Researcher: The target is a DUF6233 domain-containing protein from Streptomyces, possibly just one domain of it: MPEVQWRIQYGIGAVRRPVMVHTGDCSMGMARSRPTSREQAVQALTQGVEACPICRADSGLGMLEA

The starting binder is an antibody Fv, numbered sequentially along each chain: VH: EVQLVQSGAEVKKPGSSVKVSCKASGYTSTINLYHWVRQAPGQGLEWIGYIISRIGETKYAQKFQGRVTLTSDKSTSTAYMELSSLRSEDTAVYYCARHEIPGSPLVVWGQGTTVTVSS VL: DIQMTQSPSSLSASVGDRVTITCRASEHIEVWLSWYQQKPGKVPKLLIYNADILEEGVPSRFSGSGSGTDFTLTISSLQPEDVATYYCQHSKNLPLTFGQGTRLEIK

Predicted starting complex, target first:
Amino acid sequence: MPEVQWRIQYGIGAVRRPVMVHTGDCSMGMARSRPTSREQAVQALTQGVEACPICRADSGLGMLEA
Amino acid sequence: EVQLVQSGAEVKKPGSSVKVSCKASGYTSTINLYHWVRQAPGQGLEWIGYIISRIGETKYAQKFQGRVTLTSDKSTSTAYMELSSLRSEDTAVYYCARHEIPGSPLVVWGQGTTVTVSS
Amino acid sequence: DIQMTQSPSSLSASVGDRVTITCRASEHIEVWLSWYQQKPGKVPKLLIYNADILEEGVPSRFSGSGSGTDFTLTISSLQPEDVATYYCQHSKNLPLTFGQGTRLEIK
């Protein structure tokens, strides 16, 4: 079983703003990202942070229909 | 426009249980996560827990662990909160609230359900 | 658990005044903070999320600022319809917790 963590990618500004949620193994988000819990990843998506279109963390979290 | 319509007010005796419903109405593409929050008379807001309706995943505040059960019925777009072993301090207005997912931080609140626990 | 402490607990101000309400987190919550408005007899309404992003439909006189542990809600020019209790709430981790509320009245 993968022990993949979820990751939140942050922007560059003076205030580190979350900009994208990735699966832990997503290569697109390795720079400027930090591991996060499933619970925090869920909250990030509910607070308007987008899911990575490549790894589709929103689908992996079970938050999409179908 | 999405609305959350909750079941009506309830008067309960100590030791009993209450089950509050929260039905989503109106057109939406996805309704996936419901929060439950309560507010005792004259007091502030207290988070109870959430359910991700598609998969049935629940998380509860430790204070309610063991007494609260959140469920949902995806076919009717309805979320439920059941609170057992009621005490007078459980007297409050209970709210459901949800977010639109993905990509939009919409927060829609139900109208609230008053639960009064008295002997 | 992360505690959210608001100040002041209540305040009274005149129409047109600039109003500032603060919220302090017991731990660093980055920008994972929301502000809610609850008018008397009404349900809570989201005003601001991610510390400083205004929810759609919220008047531009409302603004938020801060990161880390110290956050501020500002109403640039108080209006009569702003009579309400204001709550901050963090979403950094579980459990979600609210501040105790700030009751705002107009004299």

What is the site like?

Modeller: It centres on the target helix from Arg38 to Gln47, which mixes polar and nonpolar side chains. Nearby target loops carry Arg17 and Pro18, and Gly62 through Glu65. All structures and binding effects here are computed predictions, not measurements. The starting Fv has no reliable pose. Each round is compared with the parent, the best design so far.

Researcher: What does VH L33F/H99F/P105I do?

Modeller: It comes out behind in the prediction. The edits put aromatic rings in CDR-H1 and CDR-H3 and replace a rigid CDR-H3 proline. Neither version docks convincingly, so contacts cannot explain the loss.

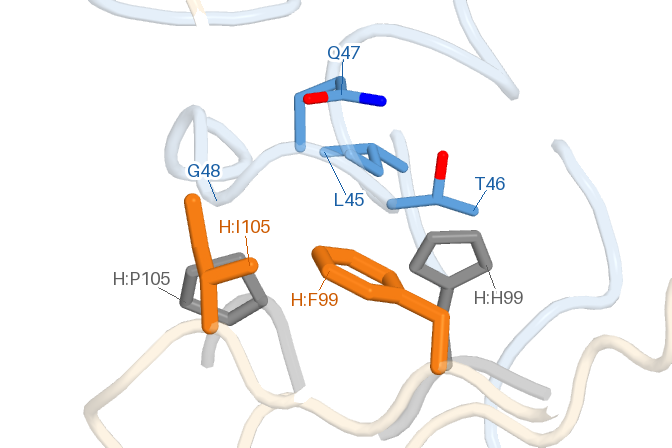
VH H99F/P105I near target Leu45 to Gly48, with old side chains gray, new ones orange and target residues blue. These views use one predicted model apiece and draw its polar contacts as dashes; the description keeps to bonds found in a majority of the models.

Researcher: And VH H99L alone?

Modeller: That also comes out behind. Leucine removes histidine's hydrogen-bonding ability from CDR-H3, but the pose remains uncertain, and so does the reason.

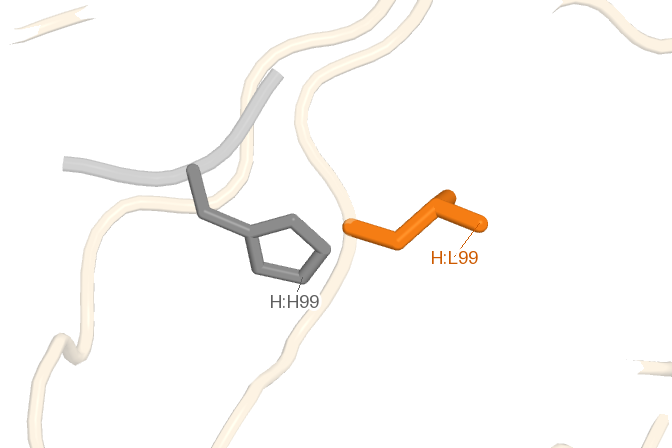
VH H99L, with the old binder overlaid on the new pose and no target residue near enough to draw.

Researcher: What about VL Y49V, in the framework?

Modeller: It comes out far ahead in the prediction and becomes the parent. The Fv now has a defined pose, with Val49 grazing target Gln47. So light a contact suggests the benefit lies in removing tyrosine's bulk, which may keep the target helix from approaching.

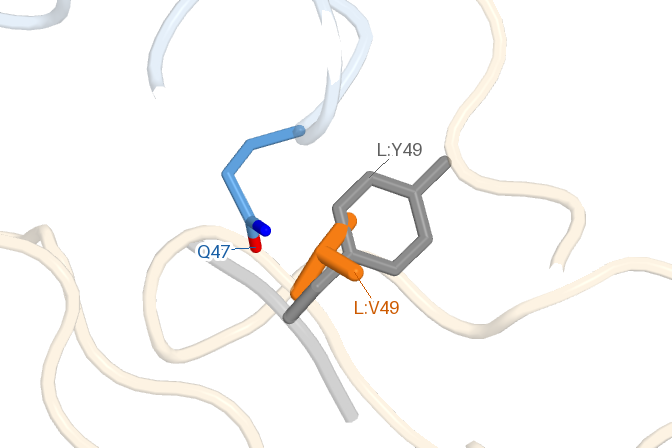
VL Y49V beside target Gln47.

Researcher: How does VH T30R/G103N with VL S91I fare?

Modeller: The combination comes out ahead, and all three edits carry forward. In CDR-H1, Arg30 keeps threonine's backbone-to-backbone hydrogen bond with target Glu65. In CDR-H3, Asn103 loses glycine's faint contacts around target Leu45. In CDR-L3, serine rests against target Gln43, while the larger Ile91 also reaches Gln47. This round alone cannot assign the credit.

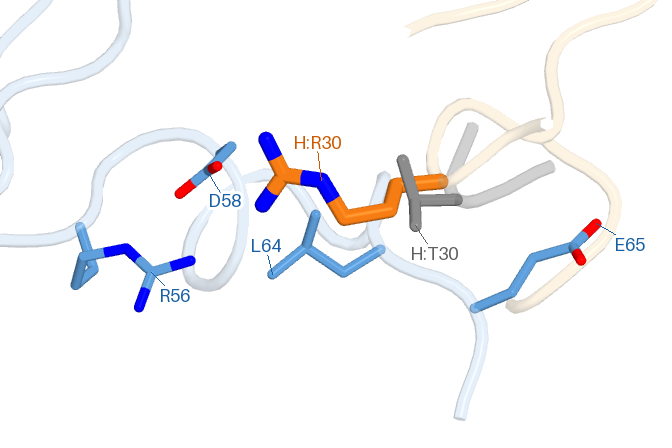
VH T30R with target Arg56, Asp58, Leu64 and Glu65.

Researcher: What happens with VH S29F/N32W/S104T?

Modeller: It falls far behind. In CDR-H1, Phe29 loses serine's slight touch on target Glu65, and Trp32 only brushes target Met63 and Glu65, where asparagine packs against Glu65. CDR-H3 position 104 has no lasting contact either way. The large rings may fit poorly, though no edit is isolated.

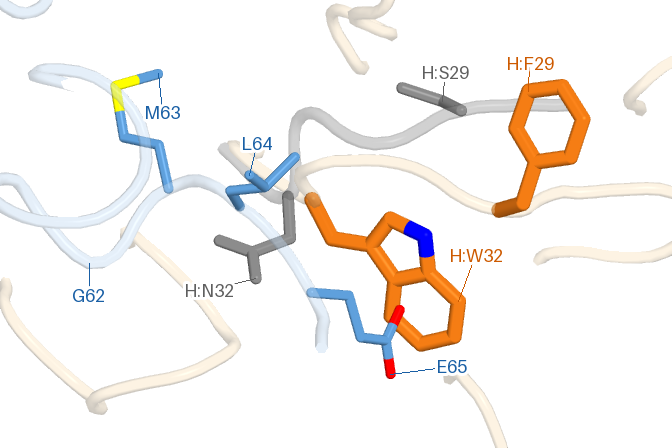
VH S29F/N32W beside target Gly62 to Glu65.

Researcher: And VH R54Y, in CDR-H2?

Modeller: The prediction puts it far behind. Arg54 hydrogen-bonds to the backbone of target Leu64, and with tyrosine there is no dependable pose. A stiff ring probably cannot reproduce the reach of arginine's flexible hydrogen-bond donor.

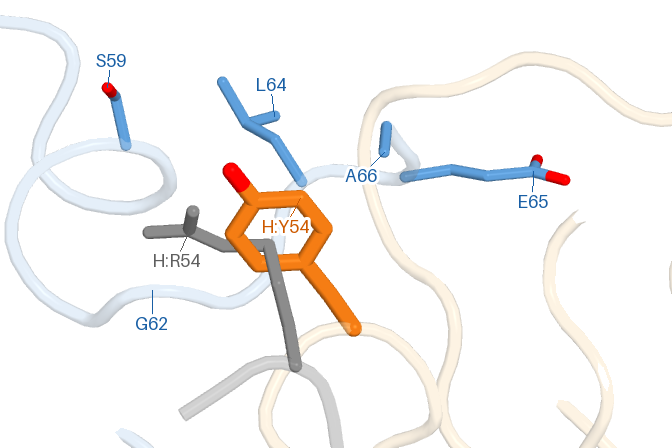
VH R54Y near target Gly62, Leu64 and Glu65.

Researcher: What if VL I91S restores the serine?

Modeller: It comes out behind, so Ile91 stays. Serine has a backbone hydrogen bond to target Gln40, and VH Pro102 gains contact with target Leu64, but position 91 stops packing against Gln43 and Gln47. This reversal shows that isoleucine contributes, probably by covering the glutamines' nonpolar stems.

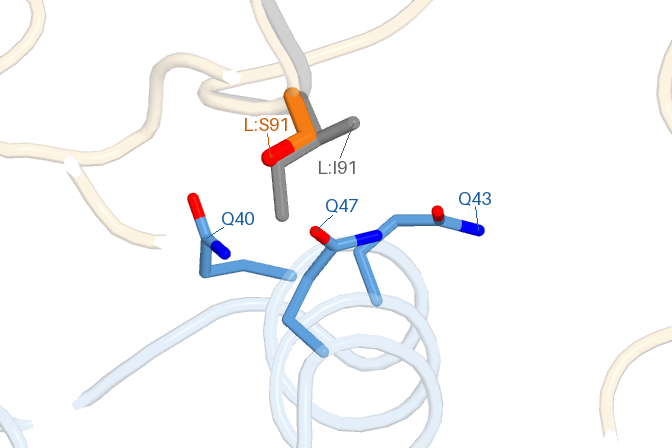
VL I91S with target Gln40, Gln43 and Gln47.

Researcher: How about VH I101K, in CDR-H3?

Modeller: It comes out about level, and the parent is kept. Isoleucine skims target Leu45, whereas lysine finds no steady partner. VH Arg30 and Arg54 gain packing against target Glu65, which may offset that small loss.

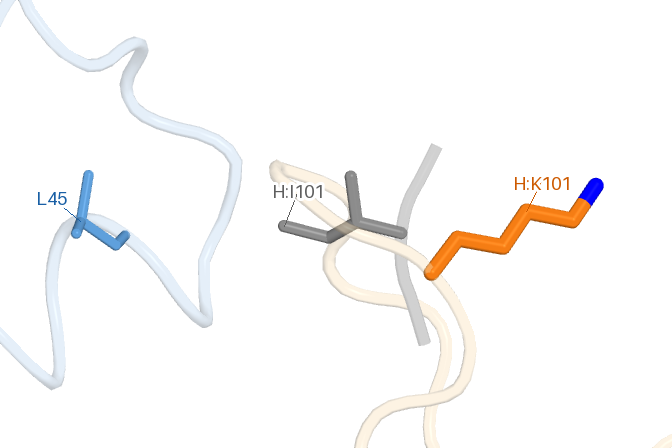
VH I101K beside target Leu45.

Researcher: What does VH Y50F do?

Modeller: This edit comes out far behind in the prediction. Tyr50, in CDR-H2, only lightly meets target Glu39, Val42 and Gln43, yet deleting its hydroxyl leaves the pose unresolved. Those contacts do not explain so large an effect.

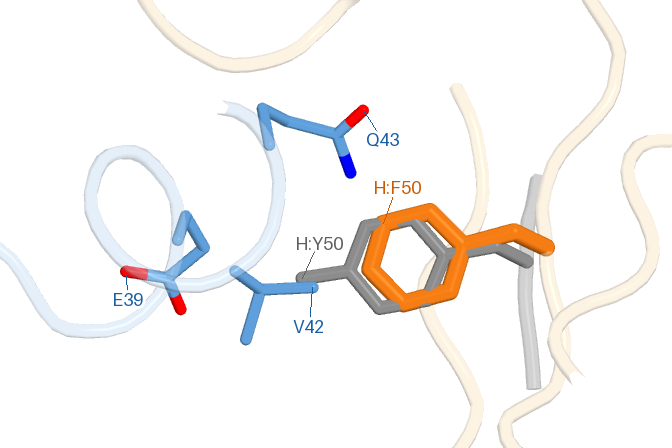
VH Y50F facing target Glu39, Val42 and Gln43.

Researcher: And VH R30N/I52L with VL L96Q?

Modeller: Together they land far behind. Asn30 touches target Glu65 but loses the backbone hydrogen bond. In CDR-H2, Ile52 contacts target Val42 and Met63, while the differently branched leucine keeps only Met63; VH Ile55 also loses target Gly62. In CDR-L3, Gln96 retains packing with target Gln43 and adds a hydrogen bond. The VH losses may outweigh that bond, but the edits are not separated.

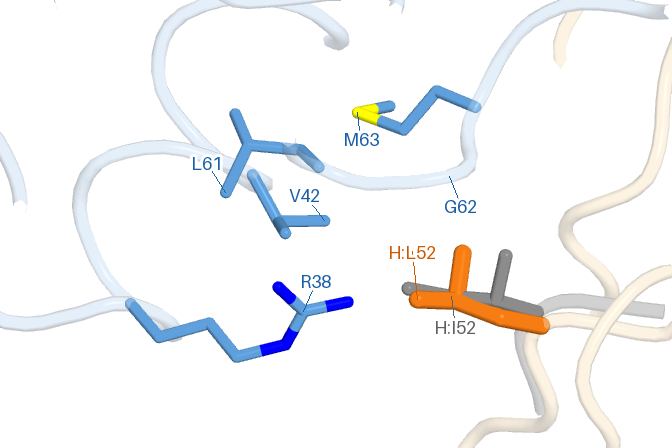
VH I52L near target Val42, Gly62 and Met63.

Researcher: What about VH I31L, in CDR-H1?

Modeller: The prediction is roughly even, so Ile31 remains. Both isomers lie against target Met63, suggesting that either nonpolar shape serves. VL Ile91 gains a backbone hydrogen bond to target Gln40 without evident benefit.

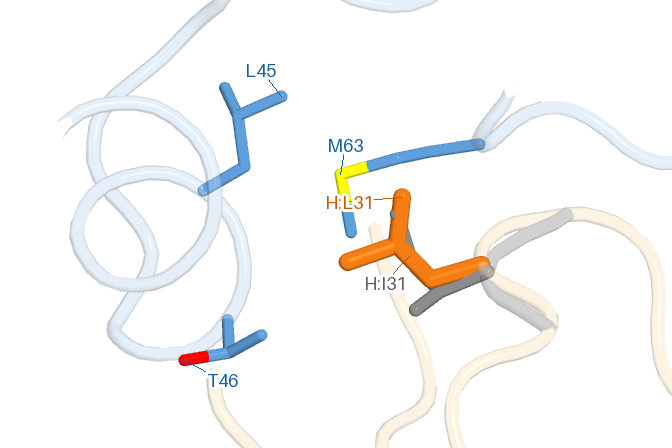
VH I31L with target Leu45, Thr46 and Met63.

Researcher: How does VH R98Y do?

Modeller: It comes out behind. Neither residue holds a target contact, so the interface offers no explanation. Arginine at the base of CDR-H3 often supports the loop's shape, and may do so here.

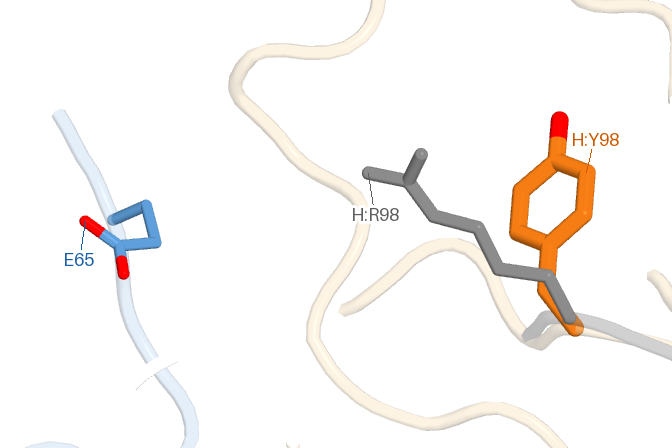
VH R98Y and target Glu65.

Researcher: And VL V31N, in CDR-L1?

Modeller: That one ends up behind the parent. Valine sits against target Pro18, while asparagine merely grazes target Val15, and neighbouring VL Trp32 loses target Val49. Proline's nonpolar ring seems to prefer a nonpolar partner.

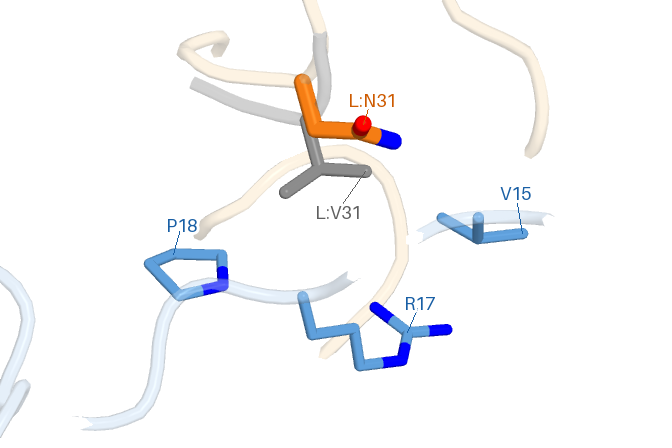
VL V31N near target Val15, Arg17 and Pro18.

Researcher: What happens with VL E30D/W32F/I91S?

Modeller: It comes out far behind, with no trustworthy pose. In the parent's CDR-L1, Glu30 hydrogen-bonds to target Tyr10 and forms a salt bridge with target Arg34, while Trp32 nestles among target Ile8, Pro18, Gln40, Ala44 and Val49. Ile91 covers target Gln43 and Gln47. All three replacements are smaller and may fall short of these partners, but only I91S is also seen alone.

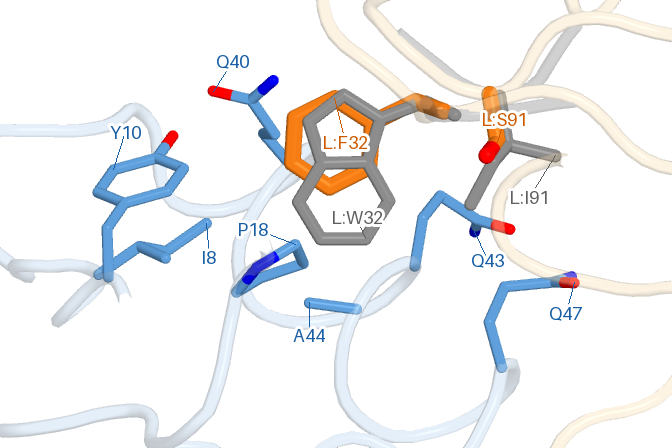
VL W32F/I91S among target Ile8, Pro18, Gln40, Gln43, Ala44 and Gln47.

Researcher: What about VH L33Y with VL N50R/L96I?

Modeller: The prediction places it far behind, and the docking becomes uncertain. In the parent, VH Leu33 meets target Met63, VL Asn50 in CDR-L2 has a backbone hydrogen bond to target Arg17, and VL Leu96 meets target Gln43. Tyrosine might crowd Met63, arginine might repel Arg17, or isoleucine's branching might fit poorly.

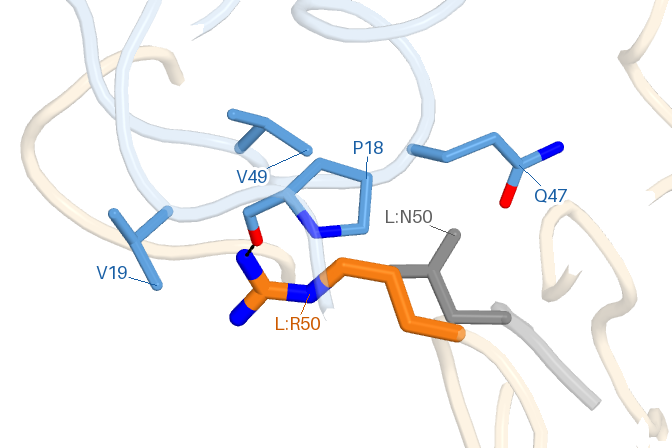
VL N50R near target Pro18, Val19, Gln47 and Val49.

Researcher: And VL N50L?

Modeller: It comes out ahead in the prediction and becomes the parent. Leucine keeps the backbone hydrogen bond to target Arg17 and adds packing against target Pro18 and Gln47. VL Ile91 gains its backbone bond to target Gln40, while VL Trp32 loses target Val49. Leucine plausibly fills a nonpolar space between the target's loop and helix.

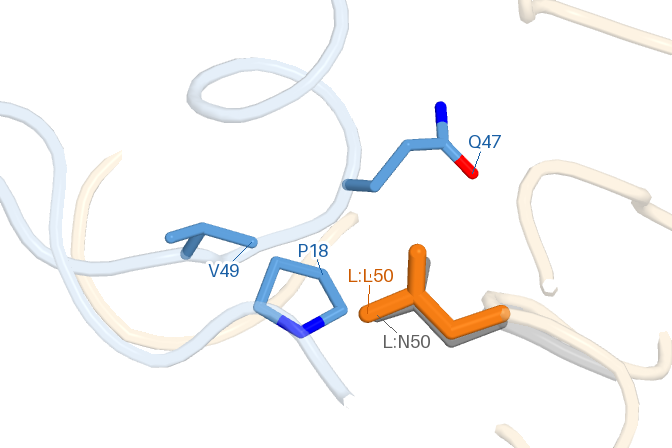
VL N50L with target Pro18, Gln47 and Val49.

Researcher: Which design is best overall?

Modeller: The one carrying VH T30R/G103N and VL Y49V/N50L/S91I. It comes out far ahead of the start, with a confidently modelled interface. Its sequence is: VH: EVQLVQSGAEVKKPGSSVKVSCKASGYTSRINLYHWVRQAPGQGLEWIGYIISRIGETKYAQKFQGRVTLTSDKSTSTAYMELSSLRSEDTAVYYCARHEIPNSPLVVWGQGTTVTVSS VL: DIQMTQSPSSLSASVGDRVTITCRASEHIEVWLSWYQQKPGKVPKLLIVLADILEEGVPSRFSGSGSGTDFTLTISSLQPEDVATYYCQHIKNLPLTFGQGTRLEIK

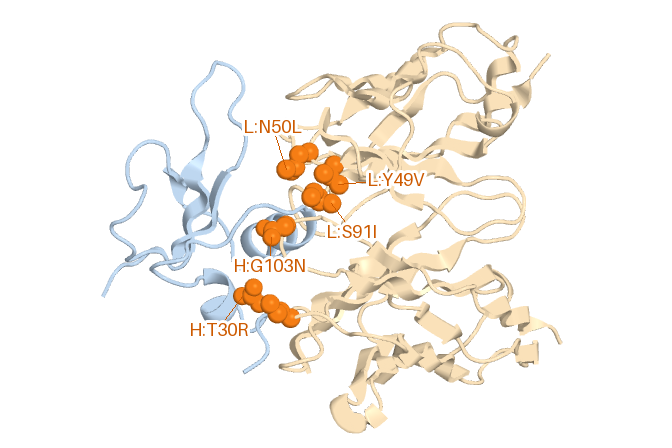
The whole complex, with the target pale blue, the binder pale orange and side chains changed from the start as orange spheres.

Researcher: So what does this target want from a binder?

Modeller: The predictions favor aliphatic VL side chains around target Pro18, Gln43 and Gln47: Val31, a compact Val49, Leu50 and Ile91, each supported by a single edit. In VH, they favor keeping Tyr50's hydroxyl, Arg54's bond to the target backbone, Arg98, and His99, which hydrogen-bonds to the backbone of target Thr46 in the best design.

Other preferences rest mainly on modelled contacts. VL Trp32 provides a broad ring between the target's strand, loop and helix. VH Ile31, Leu33 and Ile52 surround target Met63, while VH Arg30, Glu57 and Lys59 form salt bridges with target Asp58, Arg38 and Glu39, respectively.

VH 31 tolerates leucine and VH 101 tolerates lysine. The predictions disfavor tyrosine at VL 49, VH 54 or VH 98, small polar residues at VL 31, 50 or 91, and, less certainly, added aromatic bulk in CDR-H1.